# Nanobody substitutions against YhbY

A protein surface that mixes hydrocarbon with charge poses a chemical problem: a binder has to cover the nonpolar side chains without stranding the polar groups beside them. The target here, the ribosome assembly RNA-binding protein YhbY from a Marinimicrobia bacterium, offers such a surface across helices and adjoining loops. The binder is a nanobody.

Target sequence: MNLTSKQRKFLKSKAHHLKPKVLIGKNNISEGVISSIDDSLNTNELIKVRFHEGKVTEDRKKMLADSLKCQVVGCIGKILILFRQNQDKDKQKIKI

Starting nanobody: EVQLVESGGGLVQAGGSLRLSCVASGIILRLRWMAWYRQPPGNERDWVATILGSRINYADSVKGRFTVSRDNAKNTLYLQMNSLEPEDTATYYCWDFQPEIWGQGTLVTVSS

This is the structural model for those sequences.
């Protein structure tokens, strides 16, 4: 599932003022942290996640996107912007 | 020093099975978000599966054919590959999410 250039620009704009919802800590990622990201995507659809340490490499972005079945909208330093539209149209908060 | 060492690759006929192993040292696999990736010849690495605790996710292309498991006593991650197809030919890597660590890979060749 790929975002168009227009959709990506729109989502980046909506994400500009958001604060990170979840912190991925130094040397570990727990099942609880992954569940927190999943829950935040279900509730908000568009979120920011902050890495405490380490580079946010392309491989890490891909693993998060594939594992959580979400899209990486963008990355600014250690902050990753994630989007997953709710499958239930009645629960969708962000129209793309 | 943290190391991941893959093994179990080889030549197999289409329809066959292989089990890959990833032995870890310097970390406790049970506590880690780990993945299997593969790199087909001349192509980019593709995600295959992830495991964290009891949470396991698979790429659509391997779902139903591949199974990830972990032996905590041996600190080893496994990839059971069944119903292999020529398209599964690749170097298979295990990967630790954080800190990011790649194994050296093990080659799987599926002949028709």
């Amino acid at each position: 599932m790929n975002l168009t250039s227009k959709q990506r620009k729109f989502l980046k704009s909506k994400a500009h003022h958001l604060k990170p919802k979840v912190l991925i800590g130094k040397n570990n990622i727990s099942e609880g942290v992954i569940s927190s990201i999943d829950d935040s995507l279900n509730t908000n659809e568009l979120i920011k996640v902050r890495f405490h340490e380490g580079k946010v490499t392309e491989d890490r972005k891909k693993m998060l996107a594939d594992s959580l079945k979400c899209q990486v909208v963008g990355c600014i330093g250690k902050i990753l912007i994630l989007f997953r539209q709710n499958q239930d149209k009645d629960k969708q908060k962000i129209k793309i | 020093e943290v190391q991941l060492v893959e093994s179990g690759g080889g030549l197999v006929q289409a329809g066959g099975s292989l089990r890959l192993s990833c032995v870890a040292s310097g970390i406790i696999l049970r506590l880690r978000w780990m993945a299997w990736y593969r790199q087909p010849p001349g192509n980019e690495r593709d995600w295959v599966a992830t495991i964290l605790g009891s949470r396991i996710n698979y790429a659509d292309s391997v779902k139903g054919r591949f199974t990830v498991s972990r032996d905590n006593a041996k600190n080893t991650l496994y990839l059971q590959m069944n119903s292999l197809e020529p398209e599964d030919t690749a170097t298979y890597y295990c990967w630790d999410f954080q800190p990011e660590i790649w194994g050296q890979g093990t080659l799987v060749t599926v002949s028709s």

Nothing is measured here; every structure and every effect on binding is a model's prediction. Nanobody numbering is sequential along the chain. Each trial modifies the best design so far, called the parent.

## Trial 1: p.Leu31Ile and p.Ser54Gly

Relative to the parent, p.Leu31Ile in CDR1 with p.Ser54Gly in CDR2 is likely neutral for binding. Before and after, binder position 31 only grazes target Ile29, and position 54 only grazes target Glu31. There is apparently little contact to lose, and neither substitution is kept.

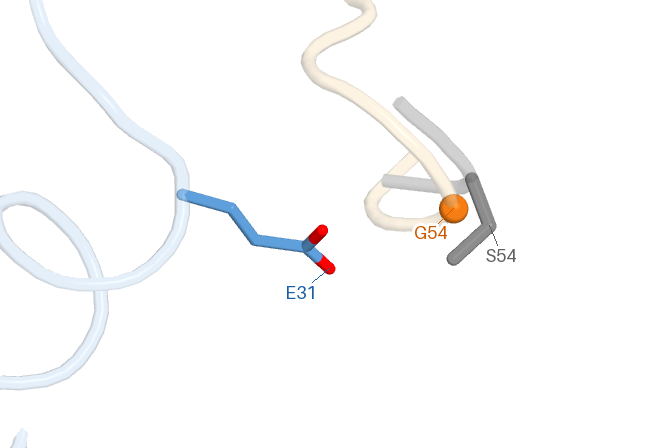
Binder p.Ser54Gly beside target Glu31, with the old side chain gray, the new one orange and target residues blue. Throughout, dashed lines are the polar contacts of just the one model drawn; the discussion ignores those that don't recur across predictions.

## Trial 2: p.Glu100Asp

With p.Glu100Asp in CDR3, the nanobody is predicted to bind no differently. The shorter acid gives up its hydrogen bond and packing with target Thr57 and stays near the like charge of target Asp59. The Thr57 contact seems dispensable, but the parent stands.

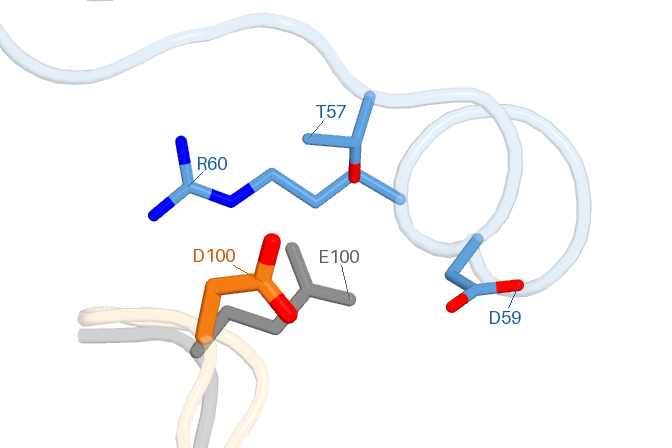
Binder p.Glu100Asp with target Thr57, Asp59 and Arg60.

## Trial 3: p.Asn57Arg

Once p.Asn57Arg enters CDR2, the modelled binder is neither tighter nor weaker. Asparagine brushes target Ser67, whereas arginine puts a positive charge near target Lys69. Any repulsion appears tolerable, and the substitution is set aside.

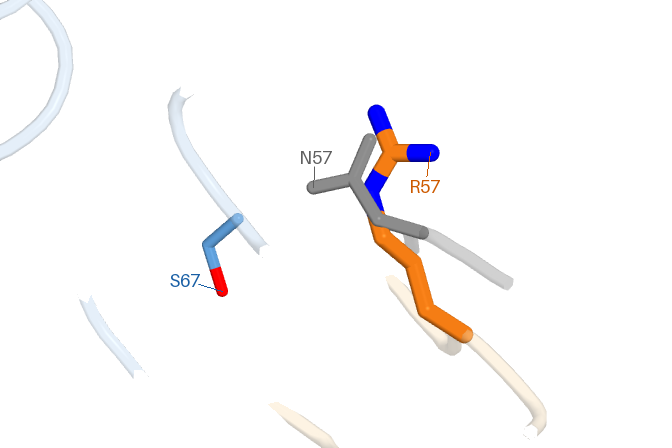
Binder p.Asn57Arg near target Ser67.

## Trial 4: p.Ser54Arg

The CDR2 substitution p.Ser54Arg is likely neutral for binding. Arginine could in principle form a salt bridge with target Glu31, but it makes only the glancing contact that serine does. Binder Ser54 stays.

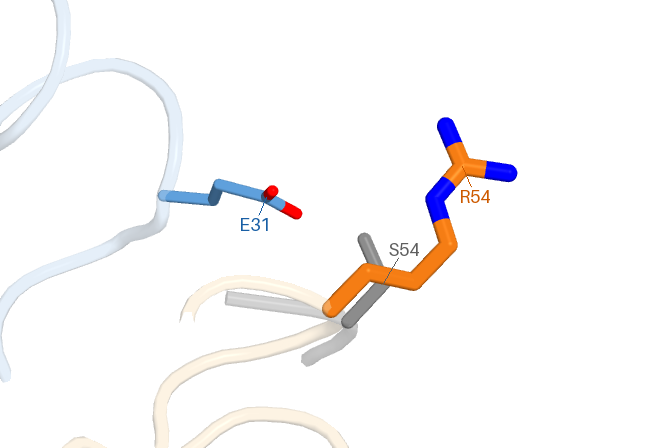
Binder p.Ser54Arg beside target Glu31.

## Trial 5: p.Arg55Lys

In CDR2, p.Arg55Lys leaves predicted binding about the same. Arginine packs against target Ile34, while lysine, also positive, merely skims target Glu31. Binder Tyr37 picks up contact with target Lys62, perhaps offsetting the loss. The parent is unchanged.

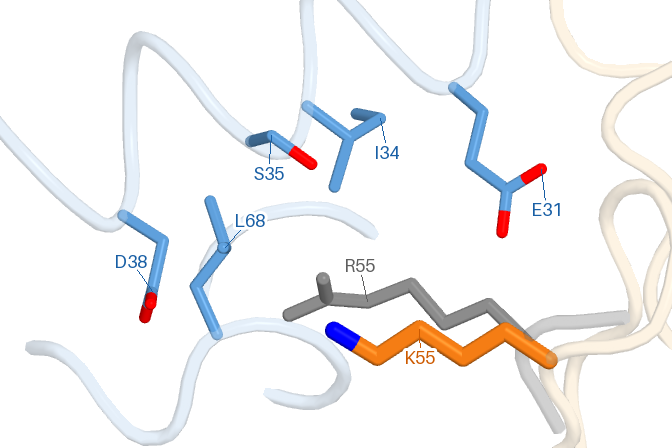
Binder p.Arg55Lys among target Glu31, Ile34, Ser35, Asp38 and Leu68.

## Trial 6: p.Arg55Trp

Once p.Arg55Trp is introduced, the nanobody becomes a far tighter binder in the prediction. Where arginine rests on target Ile34 alone, tryptophan lies against Glu31, Ile34, Ser67 and Leu68, and its backbone hydrogen-bonds to Glu31. The broad, rigid indole plausibly covers these helical residues better than a flexible, charged chain can.

The rest of the interface adjusts. Binder Tyr37 gains a hydrogen bond to target Asp66, binder Trp47 meets target Lys69, and binder Thr50 meets target Ser67, although binder Phe97 loses target Ile29 and Leu64. This design becomes the parent.

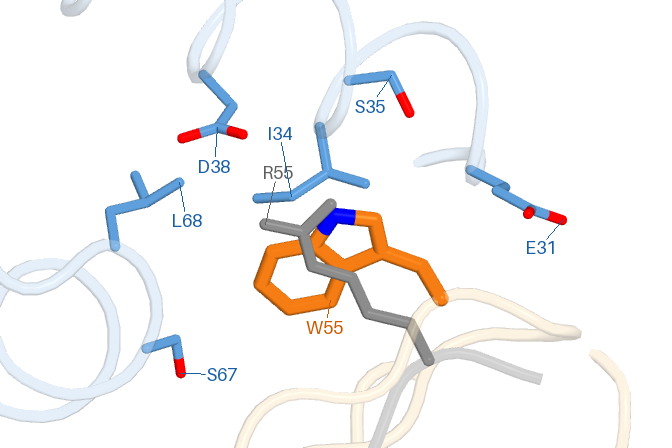
Binder p.Arg55Trp among target Glu31, Ile34, Ser35, Asp38, Ser67 and Leu68.

## Trial 7: p.Leu52Met and p.Glu100Asp

Together, p.Leu52Met in CDR2 and p.Glu100Asp in CDR3 are likely neutral for binding. Methionine keeps leucine's contacts with target Ser30, Glu31 and Ile34 but loses Ile29. Aspartate keeps the hydrogen bond to target Thr57 but lacks the salt bridge that glutamate makes with target Arg60 in this parent. New packing of binder Phe97 on target Leu64, and of binder Trp102 on target Asp59, may compensate. Neither substitution is kept.

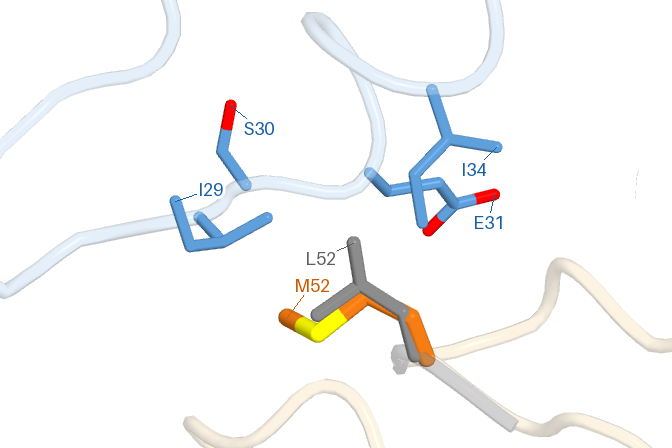
Binder p.Leu52Met with target Ile29, Ser30, Glu31 and Ile34.

## Trial 8: p.Trp33Glu

The CDR1 substitution p.Trp33Glu is predicted to make the nanobody bind far worse. Tryptophan covers a nonpolar patch formed by target Ile29, Ile34, Met63 and Leu64. The variant has no reliable modelled pose, so its contacts cannot be read. Removing that cover with nothing to replace it is a plausible cause. The parent stands.

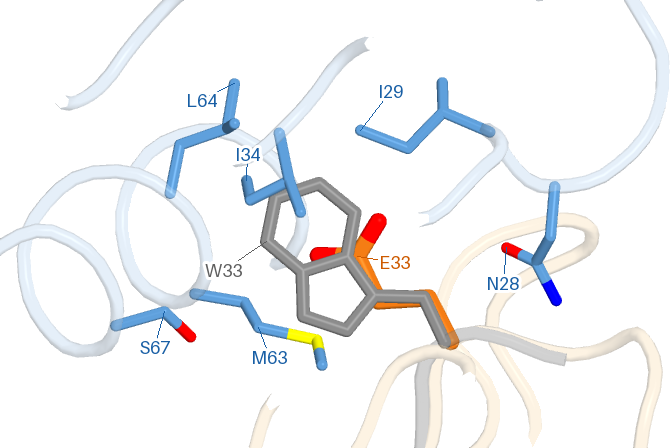
Binder p.Trp33Glu, laid onto the parent's pose, with target Asn28, Ile29, Ile34, Met63, Leu64 and Ser67.

## Trial 9: p.Trp55Ile

With p.Trp55Ile in CDR2, the modelled binder becomes far weaker. Isoleucine only grazes target Glu31, losing the backbone hydrogen bond and tryptophan's packing on target Ile34, Ser67 and Leu68. The bond from binder Tyr37 to target Asp66 also goes. Binder Phe97 regains target Ile29 and Leu64, evidently not enough. The position seems to need reach and breadth as well as hydrophobicity, and binder Trp55 stays.

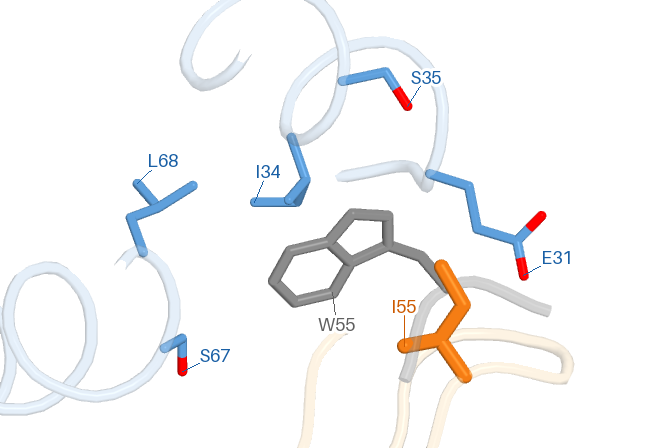
Binder p.Trp55Ile among target Glu31, Ile34, Ser35, Ser67 and Leu68.

## Trial 10: p.Met34Phe

Relative to the parent, p.Met34Phe in CDR1 is likely neutral for binding. Both side chains make only marginal contact with target Met63, so the ring appears to cover nothing new. It is not carried forward.

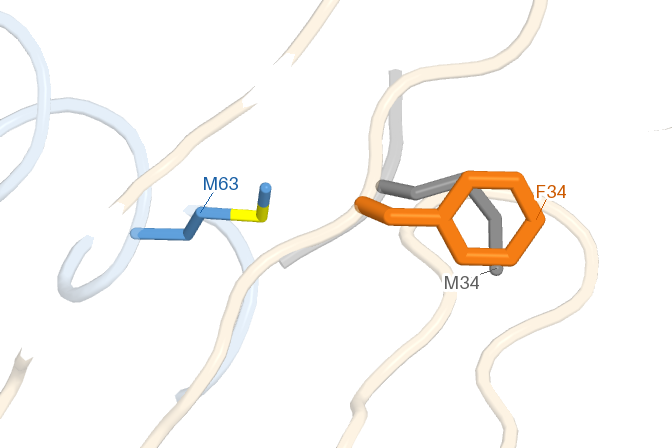
Binder p.Met34Phe near target Met63.

## Trial 11: p.Ser54Asn

With p.Ser54Asn in CDR2, the nanobody is expected to bind no differently. In this parent, serine hydrogen-bonds to target Glu31 through both backbone and side chain. Asparagine keeps only the backbone bond, which suggests that the hydroxyl adds little. The parent stands.

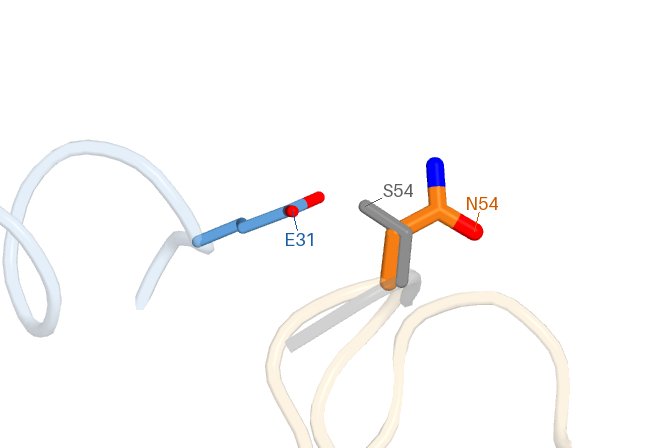
Binder p.Ser54Asn beside target Glu31.

## Trial 12: p.Thr50Ile

Once p.Thr50Ile enters CDR2, the nanobody becomes a weaker binder in the model. Threonine touches and hydrogen-bonds to target Ser67, while isoleucine, with no hydroxyl, packs against target Met63 instead. Binder Tyr37 loses its bond to target Asp66, and binder Trp47 loses target Ser67. Even with a new salt bridge from binder Arg45 to target Asp59, disturbing this polar network appears costly. Binder Thr50 stays.

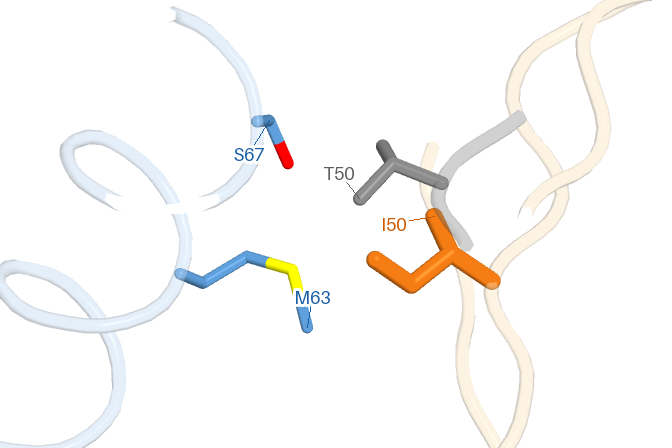
Binder p.Thr50Ile with target Met63 and Ser67.

## Trial 13: p.Trp33Ser and p.Phe97Trp

The pairing of p.Trp33Ser in CDR1 and p.Phe97Trp in CDR3 is likely beneficial for binding. Serine gives up the nonpolar patch and hydrogen-bonds to target Asn28 and the backbone of Ile29. Binder Trp97 keeps phenylalanine's contacts with target Phe51, Arg60 and Met63, including the backbone bond to Arg60, and extends to Asn28, Ile29 and Leu64. Some packing is lost elsewhere, including that of binder Trp55 on target Leu68.

The new indole seems to take over much of the old one's surface, which could explain why losing binder Trp33 is tolerated here but not in trial 8. Neither substitution is tested alone, so the credit belongs to the pair. Both enter the new parent.

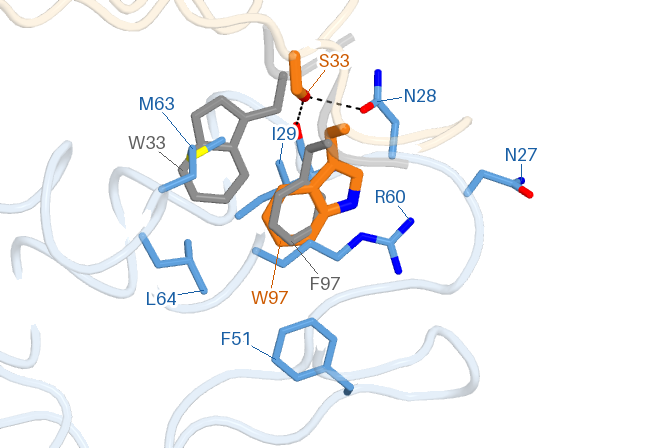
Binder p.Phe97Trp and p.Trp33Ser with target Asn27, Asn28, Ile29, Phe51, Arg60, Met63 and Leu64.

## Trial 14: p.Ser33Asp and p.Tyr58His

Combining p.Ser33Asp in CDR1 with p.Tyr58His in CDR2 leaves predicted binding about the same. Aspartate keeps the bond to the target Ile29 backbone and packs against target Asn28 and Ile29, losing serine's bond to Asn28. Histidine preserves the bond from the binder backbone to target Lys69. An acid at binder position 33 is thus tolerated in this setting, so charge alone is unlikely to explain trial 8. Neither substitution is kept.

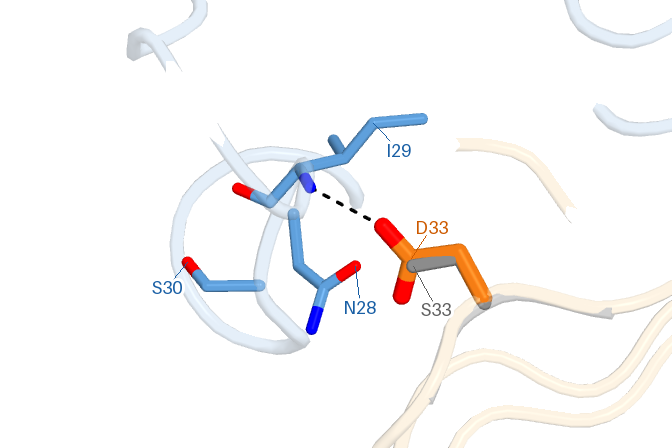
Binder p.Ser33Asp with target Asn28, Ile29 and Ser30.

## Trial 15: p.Leu52Ile

With p.Leu52Ile in CDR2, the nanobody becomes a tighter binder in the prediction. In this parent, leucine packs only against target Ile34, whereas isoleucine also reaches Ile29, Ser30 and Met63. Binder Trp55 recovers target Leu68, and binder Glu100 packs against target Arg60. The isomers are equal in size, so branching nearer the backbone probably gives a better fit, perhaps in space left by binder Trp33. This design becomes the parent.

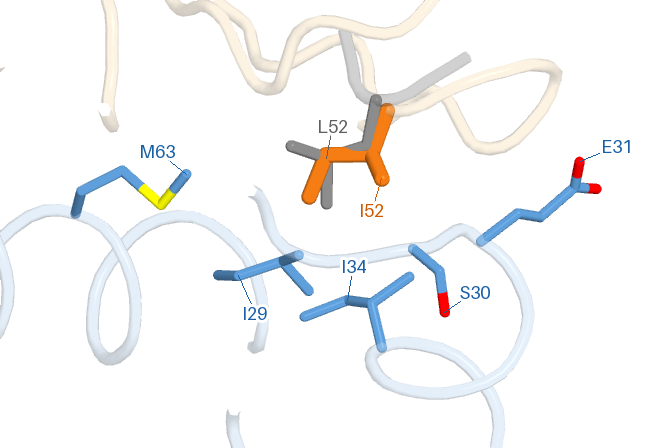
Binder p.Leu52Ile with target Ile29, Ser30, Glu31, Ile34 and Met63.

## Trial 16: p.Tyr58Phe

Relative to the parent, p.Tyr58Phe in CDR2 is likely neutral for binding. The hydrogen bond to target Lys69 comes from the binder backbone and survives removal of the hydroxyl. The parent stands.

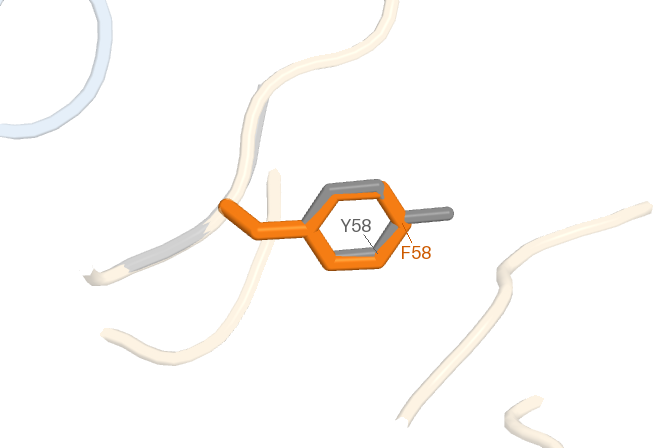
Binder p.Tyr58Phe, with no target residue close enough to be drawn.

## The resulting design

The best design comes from trial 15 and carries p.Trp33Ser, p.Leu52Ile, p.Arg55Trp and p.Phe97Trp. Its interface is modelled with confidence, and it is predicted to bind far better than the starting nanobody.

Final nanobody: EVQLVESGGGLVQAGGSLRLSCVASGIILRLRSMAWYRQPPGNERDWVATIIGSWINYADSVKGRFTVSRDNAKNTLYLQMNSLEPEDTATYYCWDWQPEIWGQGTLVTVSS

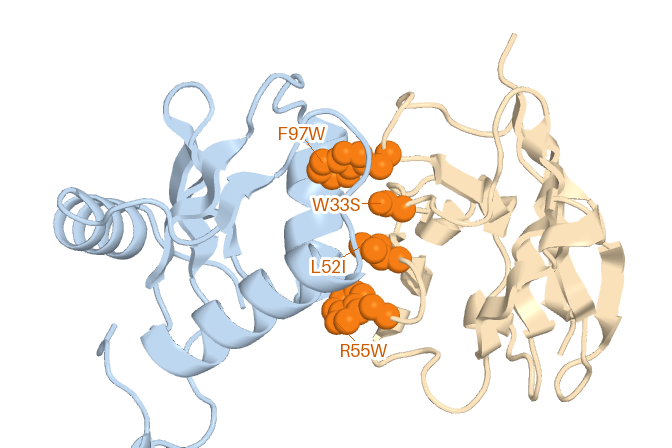
The final complex, target pale blue and binder pale orange, with side chains that differ from the start as orange spheres.

## What this target wants from a binder

The predictions favor broad, well-fitted nonpolar cover. Binder Trp55 lies over target Ile34, Ser67 and Leu68, and binder Trp97 over target Ile29, Phe51, Arg60, Met63 and Leu64. Branched Ile52 fits against target Ile29, Ile34 and Met63. Binder Trp95 also covers target Met63, though it is never varied.

Polar partners complete the modelled interface. Alongside Trp97, a small polar residue at binder position 33 suits the target's Asn28–Ile29 loop, and binder Thr50 offers a hydroxyl to target Ser67. Binder Tyr37 and Asp60, both untested, pair with target Asp66 and Lys69 respectively. The substitutions tried at binder positions 31, 34, 54, 57, 58 and 100 make little predicted difference.

The predictions argue against replacing binder Trp55 with a smaller aliphatic residue or a flexible cation, against trading Thr50 for isoleucine, and against uncovering the patch around target Ile29 and Leu64 without another side chain to take over.